The target was phosphinothricin acetyltransferase from Chloroflexota.

Target sequence: MTQPSFQLRAMTLGDIPRLQEIRPTYTSPVILALETSAAPGAALSASWRLVEVPLKTPFSKGDLYNFGPETQEEIRERLLSGKDALEWVALDGDRLAGMVDAQFMNWNHTVFIWNLMIDLDYRRHGLGRQLWDQTVRYARRSGARAVTLETQNTNLAACHFYLKMGCRLVGYHEVYYTNHWQDGEFALFFAYTL

Starting minibinder sequence: GEKKEKQKLAQINYLLFRAVMRFGVKKSQNSDLGELPAEIQQQFKDAAERIEKLQSTNGGIVTEAEYKELHKLVMTAFKSARLEKEAKAAQ

A model of the two together, with the target as the first chain:
């Protein structure tokens, strides 16, 4: 079976309703759990690590993890901001296969990836790296110090992808999301220093 | 069933977090917020007050309707600030 040939281009306003062609849902049979430790009397010297935990029932990021009207409005406003955002799509013929949605953050001079999504049928065809490389080029042109993003301990595939791209895991935050107490999702922060 | 409804609620609250983070980023990028017209300043204030209220109620867990209302307030403020900046640049 031949590998698809992707055309990457700047997103248009007309593309925004079509972002629903991209299915960003995932499942993961393994998640990451946090282990922390500190020496007695030296809590400011704490260390931490992530440990893989297999699940009997795979974690599934469900129906609302999509490009619904609210997400489309957010992307529309970033697109209309002009040079302060990178909004790109990848096509296989007429079909949208992937997208990246990133923003230059004036307050700390980084490029933050809001969304880097590959449709279910197009994963593992090198498209993630192509969109990543476009993001890094944008970040360099913008004078950013780093490309940064946040993902979740439940999205092991994304974590591995960003490590493969050369990112470092730079932090975690157990209480970053309001849903942590219900389903155990917590934030993992990645950075690629330029 | 019940598991699917919990996942839906959890996803709604994740989306709320993304909207709140975007609000904070946009507010910090508008370092001259006090120089915006009073109407626009009030839109930012209204969004901030709604965020605080939702975060102090029910452990910060919101319904879909509450999320959509907050999202509208936040995006209205962002759009107004962008249009004002564009109007000033055209002078």
């Amino acid at each position: 079976m031949t590998q698809p040939s992707f055309q990457l281009r700047a997103m248009t306003l007309g593309d925004i309703p079509r972002l629903q062609e991209i299915r960003p849902t995932y499942t993961s049979p393994v998640i990451l759990a946090l282990e922390t430790s500190a020496a007695p009397g030296a809590a400011l010297s704490a260390s931490w690590r992530l440990v893989e935990v297999p699940l009997k029932t795979p974690f599934s990021k469900g129906d609302l993890y999509n490009f619904g009207p609210e997400t489309q409005e957010e992307i529309r406003e970033r697109l209309l901001s002009g040079k302060d955002a990178l909004e790109w799509v990848a096509l296989d013929g007429d079909r949208l296969a992937g997208m990246v949605d990133a923003q230059f953050m004036n307050w700390n001079h980084t490029v933050f990836i809001w969304n880097l999504m590959i449709d279910l049928d197009y994963r593992r065809h090198g498209l993630g790296r192509q969109l990543w490389d476009q993001t890094v080029r944008y970040a360099r042109r913008s004078g950013a110090r780093a490309v940064t993003l946040e993902t979740q301990n439940t999205n092991l595939a994304a974590c591995h992808f960003y490590l493969k791209m050369g990112c470092r895991l730079v932090g975690y935050h157990e209480v970053y999301y309001t849903n942590h107490w219900q389903d155990g999702e917590f934030a993992l922060f990645f950075a690629y220093t330029l | 069933g019940e598991k699917k409804e919990k996942q839906k609620l959890a996803q709604i609250n994740y989306l709320l977090f993304r909207a709140v983070m975007r609000f904070g980023v946009k507010k910090s990028q508008n370092s001259d917020l006090g120089e915006l017209p009073a109407e626009i300043q009030q839109q930012f204030k209204d969004a901030a007050e709604r965020i605080e209220k939702l975060q102090s109620t029910n452990g910060g867990i919101v319904t879909e309707a509450e999320y959509k209302e907050l999202h509208k307030l936040v995006m209205t403020a962002f759009k107004s600030a962008r249009l004002e900046k564009e109007a000033k640049a055209a002078q």

All structures and binding effects described here are a model's predictions, and none was measured.

Trial 1 combined K4E, Q29N and Y67F. In the binder, Lys4 had no stable contact, Gln29 (helix 1) hydrogen-bonded to the backbone of target Phe104 and lay against Asn106, and Tyr67 (helix 3) rested on target Glu70. The variant outperformed the starting design in silico and became the incumbent. Asn29 hydrogen-bonded to the backbone of target Asn106, Phe67 stayed on Glu70, and Glu4 remained free. The shorter amide may fit this backbone better, although its contribution was not isolated.

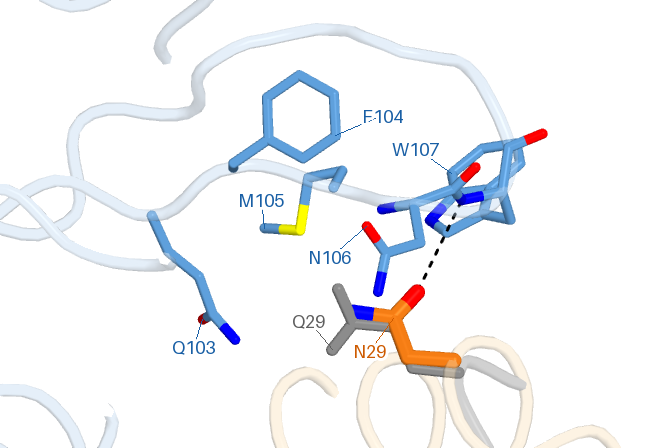
Q29N beside target Phe104 and Asn106, with the old side chain gray, the new one orange and target residues blue. Each close-up shows one of several predicted models, with close polar atoms joined by dashes; the description keeps to bonds found in a majority of the models.

Trial 2 paired Q7E, at a position without a lasting contact, with F78P in helix 3, where the phenylalanine grazed target Glu77. The pair was predicted to be severely damaging. No reliable binding pose emerged, plausibly because proline lacks a backbone amide hydrogen and disrupts helices.

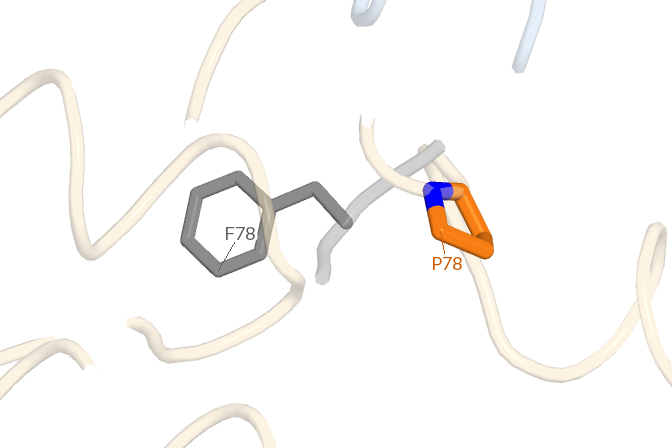
F78P, overlaid on the incumbent's pose.

Trial 3 introduced N13L, S28F and H71R. Binder Asn13 brushed target Thr178 and Ser28 lay on Trp107, while His71 sat against Glu70, Glu73 and Glu74, hydrogen-bonding to the Glu70 backbone and to Glu74. This variant underperformed by a wide margin in silico and could not be placed with confidence. Arginine matches the acidic patch in charge but may not reproduce histidine's hydrogen-bond geometry, and phenylalanine may have crowded Trp107.

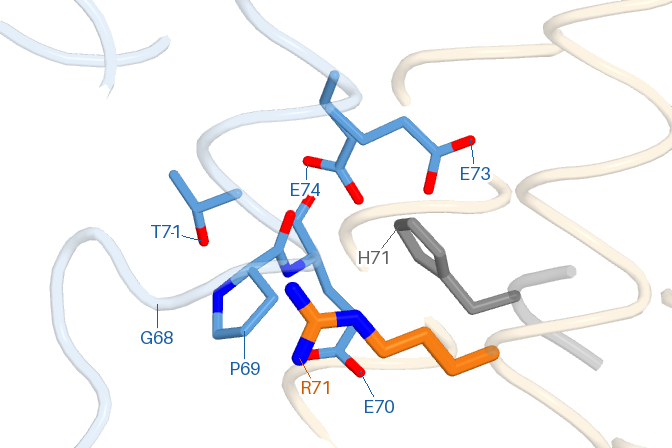
H71R, overlaid on the incumbent's pose, near target Glu70, Glu73 and Glu74.

Trial 4 made Q11A and the reversion N29Q. Binder Gln11 had been packed against target Tyr65, and Asn29 bonded to the Asn106 backbone. The substitutions were predicted to be damaging. Ala11 only skimmed target Leu64, while Gln29 hydrogen-bonded to Gln103 and the Phe104 backbone and leaned on Met105. Reduced packing at position 11 or loss of the Asn106 bond could account for the decline.

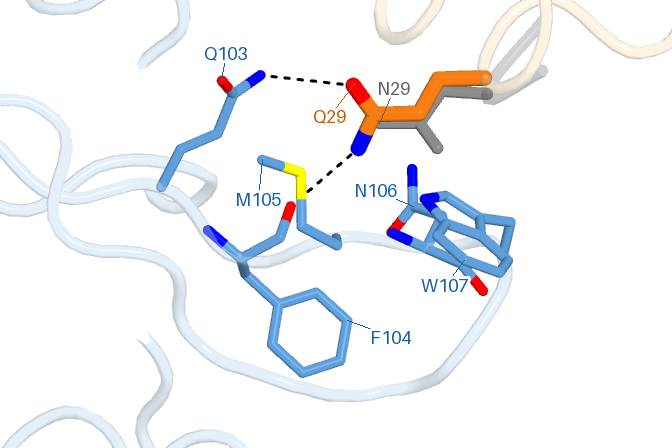
N29Q beside target Gln103, Phe104, Met105 and Asn106.

In trial 5, Q11E altered the binder glutamine on target Tyr65, and F17H replaced the helix 1 ring that packed against target Tyr176 and Tyr177. The variant fell far below the incumbent in silico. Its pose was uncertain; the smaller, more polar histidine may be a poor partner for these tyrosines, though the added charge could also have contributed.

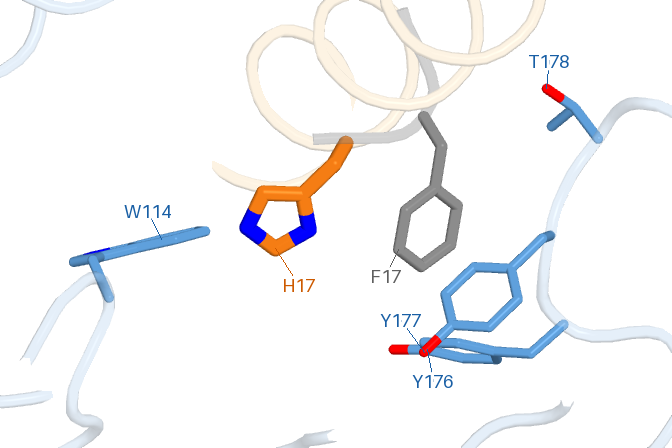
F17H, overlaid on the incumbent's pose, near target Tyr176 and Tyr177.

Trial 6 combined Q7E, away from any stable contact, with R22S in helix 1. Binder Arg22 lay on target Trp114 and formed a salt bridge with Glu74, but also approached the like-charged Arg78. The pair was predicted to be strongly advantageous, and this variant became the incumbent. Ser22 retained the Trp114 contact, and Glu7 stayed free. Binder Arg18 gained a hydrogen bond to target Asn115 and binder Tyr14 settled on Tyr65, while binder Met21 and Lys68 lost packing on Tyr176 and Glu70, respectively. Removing bulk and repulsion near Arg78 probably outweighed the lost salt bridge, although R22S was not tested alone.

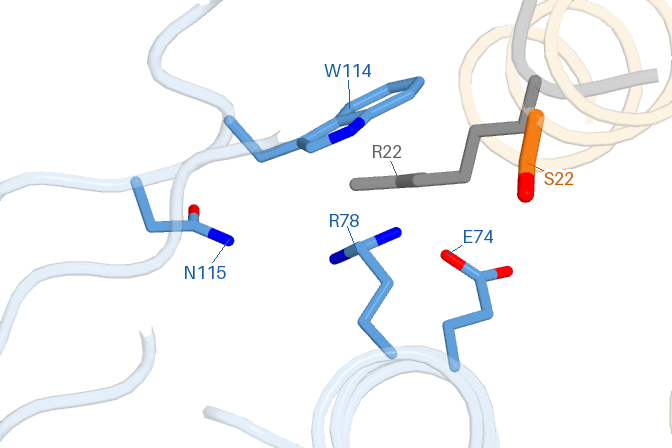
R22S among target Glu74, Arg78, Trp114 and Asn115.

Trial 7 comprised Q11E, I12T and T57S. Binder Gln11 now rested on target Leu64, whereas Ile12 and the loop residue Thr57 had no persistent target partner. The variant underperformed heavily in silico. The pose shifted, and none of the new residues held a contact. Binder Arg18 lost its bond to target Asn115, and binder Val25 and Asn29 came off Trp114 and Met105. Threonine, which favors helices less than isoleucine, may have unsettled helix 1.

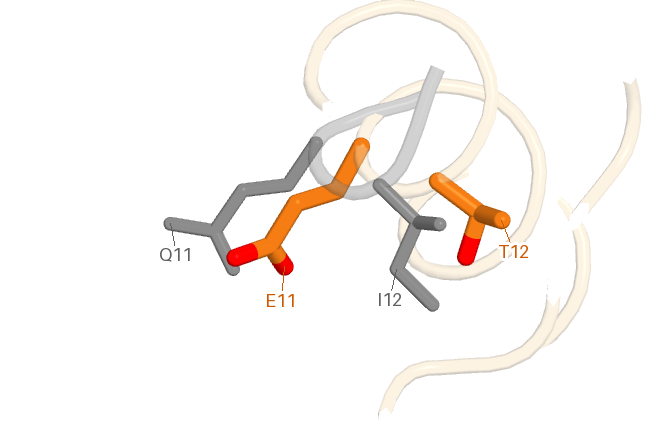
Q11E and I12T, with the earlier binder overlaid on the new pose.

Trial 8 applied Q11E, F17I and A19L to binder residues that respectively met target Leu64, packed on Tyr176 and Tyr177, and lightly touched Glu74. The predicted damage was large, and no dependable pose was found. Isoleucine is hydrophobic but lacks a flat ring to set against the tyrosines, and leucine may have been too bulky near Glu74.

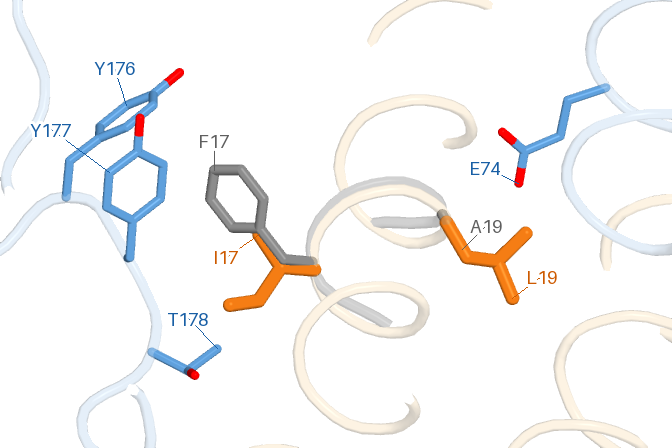
F17I and A19L, overlaid on the incumbent's pose, with target Glu74, Tyr176 and Tyr177.

Trial 9 joined V25T with K79R. Binder Val25 nestled against target Met105 and Trp114, and Lys79 in helix 3 made only glancing contact with Glu77. This pair was also predicted to be highly damaging, leaving the binding mode unresolved. Threonine has valine's shape but swaps a methyl for a hydroxyl, which is probably costly on a hydrophobic surface.

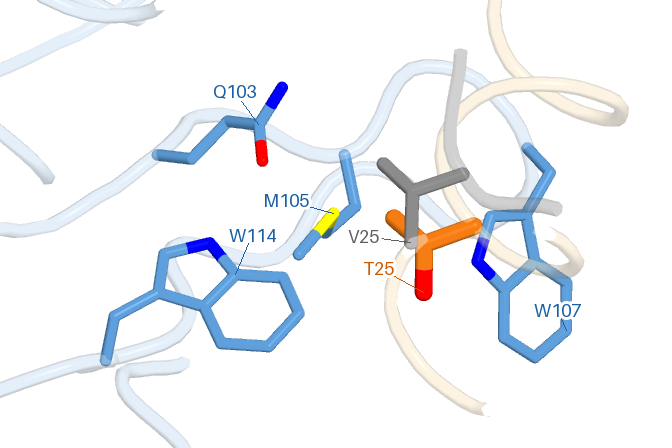
V25T near target Met105 and Trp114.

Trial 10 paired Q11E, at the contact with target Leu64, with K79R, at the marginal contact with Glu77. The substitutions were predicted to be tolerated, with no clear gain, and the incumbent was retained. Binder Glu11 still packed on Leu64 and Arg79 formed a salt bridge with target Glu73, while binder Asn29 lost its packing on Met105. Neither substitution was therefore invariably harmful, which pointed to V25T in trial 9, although the salt bridge might have masked a cost of Glu11.

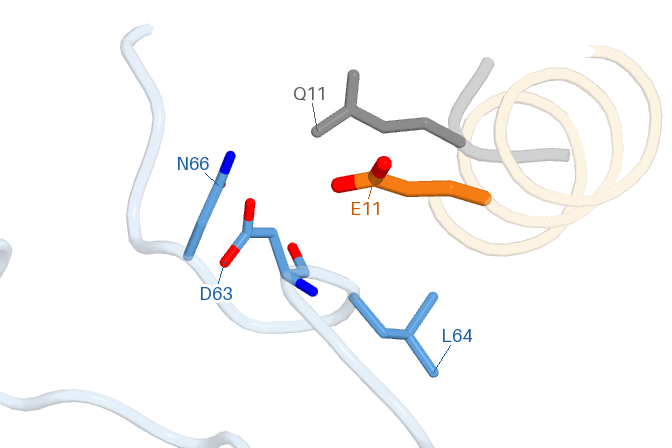
Q11E beside target Asp63, Leu64 and Asn66.

Trial 11 combined Q11E, V25T and R50L. Binder Gln11 lay on target Leu64, Val25 on Met105 and Trp114, and Arg50 in helix 2 had no regular contact. The variant greatly underperformed in silico. Glu11 only brushed Leu64 and Trp181, Thr25 kept Met105 but left Trp114, and Leu50 remained free. Binder Arg18 lost its hydrogen bond to target Asn115, and binder Asn29 lost a backbone bond to Asn106, suggesting that helix 1 had loosened.

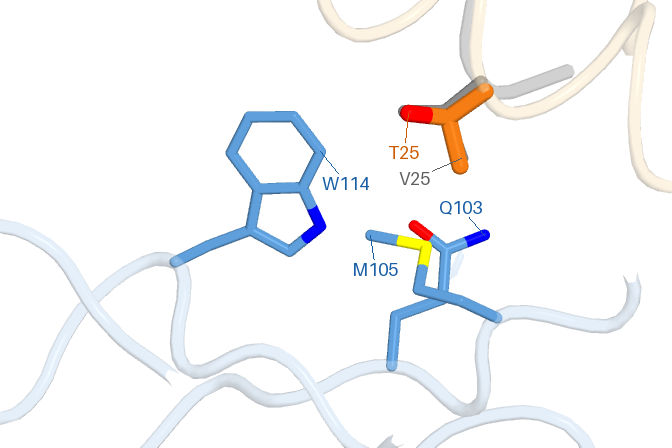
V25T with target Gln103, Met105 and Trp114.

Trial 12 introduced Y14K, R18Q and K79D. Binder Tyr14 packed against target Tyr65 and Trp181; Arg18 lay along Trp114, hydrogen-bonding to its backbone and to Asn115; and Lys79 grazed Glu77. Severe damage was predicted, and no credible pose resulted. Each substitution offered a possible cause: loss of an aromatic ring, loss of arginine's reach, or a negative charge beside target glutamates.

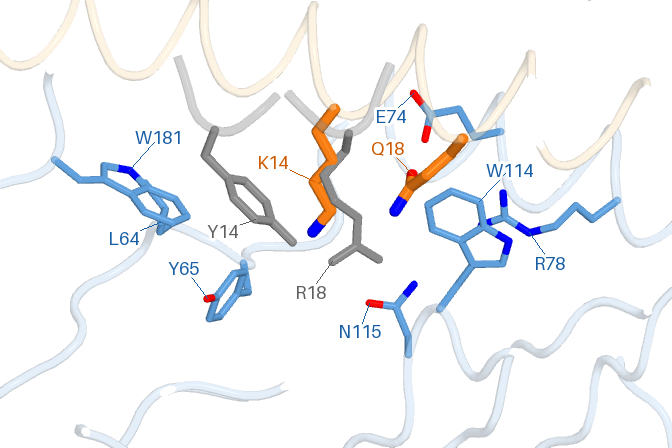
R18Q and Y14K, overlaid on the incumbent's pose, with target Tyr65, Trp114, Asn115 and Trp181.

Trial 13 tested only Q11E and V25T, at the contacts with target Leu64 and with Met105 and Trp114. In silico, the variant trailed the incumbent by a long way. The complex could not be modelled reliably, and comparison with trial 10 again implicated the polar group at position 25.

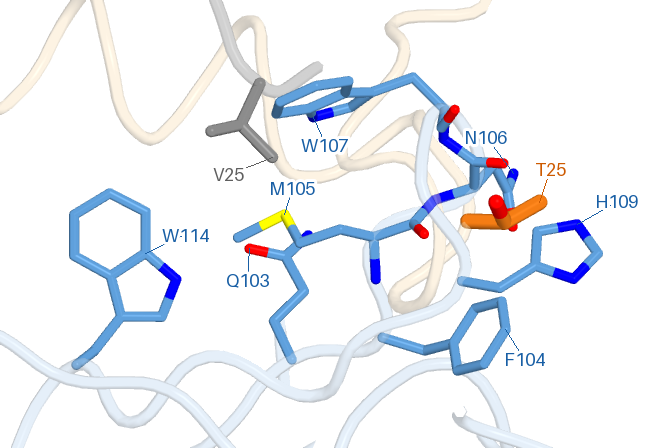
V25T, overlaid on the incumbent's pose, near target Met105 and Trp114.

Trial 14 paired Q11E, facing target Leu64, with F17I, facing Tyr176 and Tyr177. The combination was predicted to be very damaging and gave no trustworthy pose. A19L was thus not needed for a decline like that of trial 8, and loss of the aromatic ring was the likelier cause.

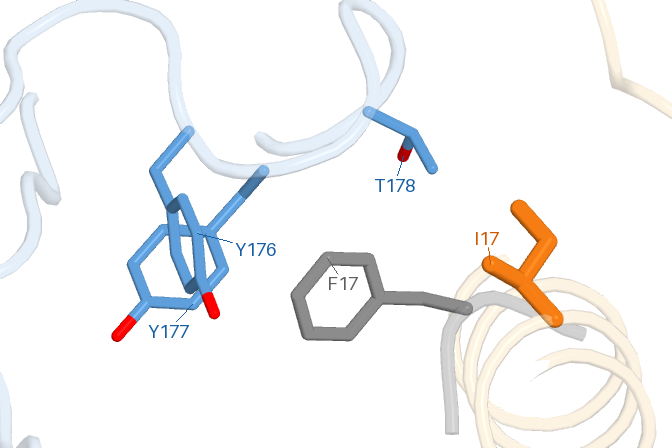
F17I, overlaid on the incumbent's pose, beside target Tyr176, Tyr177 and Thr178.

Trial 15 combined Q11E, at the contact with target Leu64, with L16Q, at a helix 1 position that did not steadily touch the target. The variant underperformed sharply in silico, and its placement was uncertain. The contacts did not explain this, although Leu16 may support the binder's own fold.

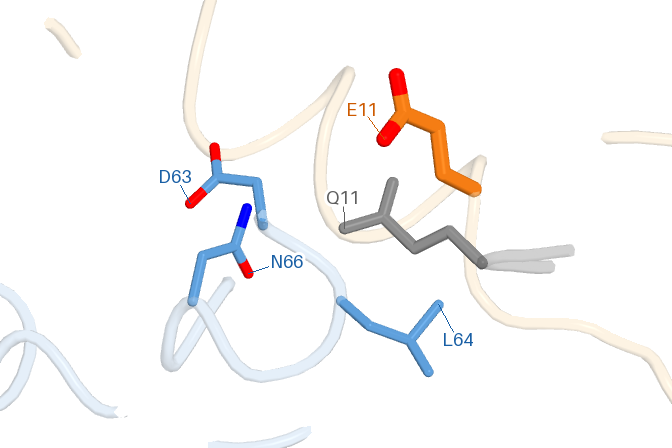
Q11E, overlaid on the incumbent's pose, near target Asp63, Leu64 and Asn66.

The best design overall came from trial 6 and carried K4E, Q7E, R22S, Q29N and Y67F. It far outperformed the starting design in silico, with a confidently predicted interface.

Final sequence: GEKEEKEKLAQINYLLFRAVMSFGVKKSNNSDLGELPAEIQQQFKDAAERIEKLQSTNGGIVTEAEFKELHKLVMTAFKSARLEKEAKAAQ

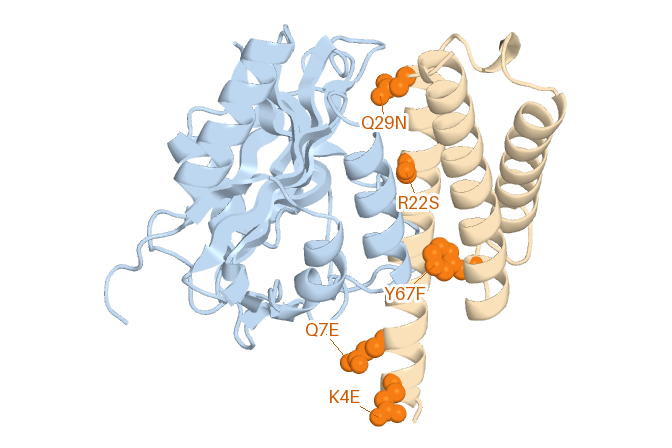
The final complex, with the target pale blue, the binder pale orange and the substituted side chains as orange spheres.

Although substitutions were always tested in groups, the predictions favored a consistent pattern. Binder helix 1 carried most of the interface, with aromatic rings at position 14 (against target Tyr65 and Trp181) and position 17 (Tyr176 and Tyr177), and arginine at 18 (Trp114 and Asn115). Hydrophobic Met21 and Val25 covered target Phe112, Met105 and Trp114. A small, uncharged residue appeared to suit position 22, and asparagine position 29, beside the target backbone at Phe104 and Asn106. The binder's Gln11 and Ser28 rested on target Leu64 and Trp107. On helix 3, Phe67, Lys68, His71, Met75 and Arg82 met the acidic target helix bearing Glu70, Glu73, Glu74 and Glu77, with Lys68 and Arg82 forming salt bridges.

The predictions argued against polarity at binder position 25, replacement of Phe17, a long positive side chain near target Arg78, and proline within a helix. Glutamate at position 11 was tolerated only alongside Arg79, and even residues without target contacts, such as Ile12 and Leu16, may be best preserved.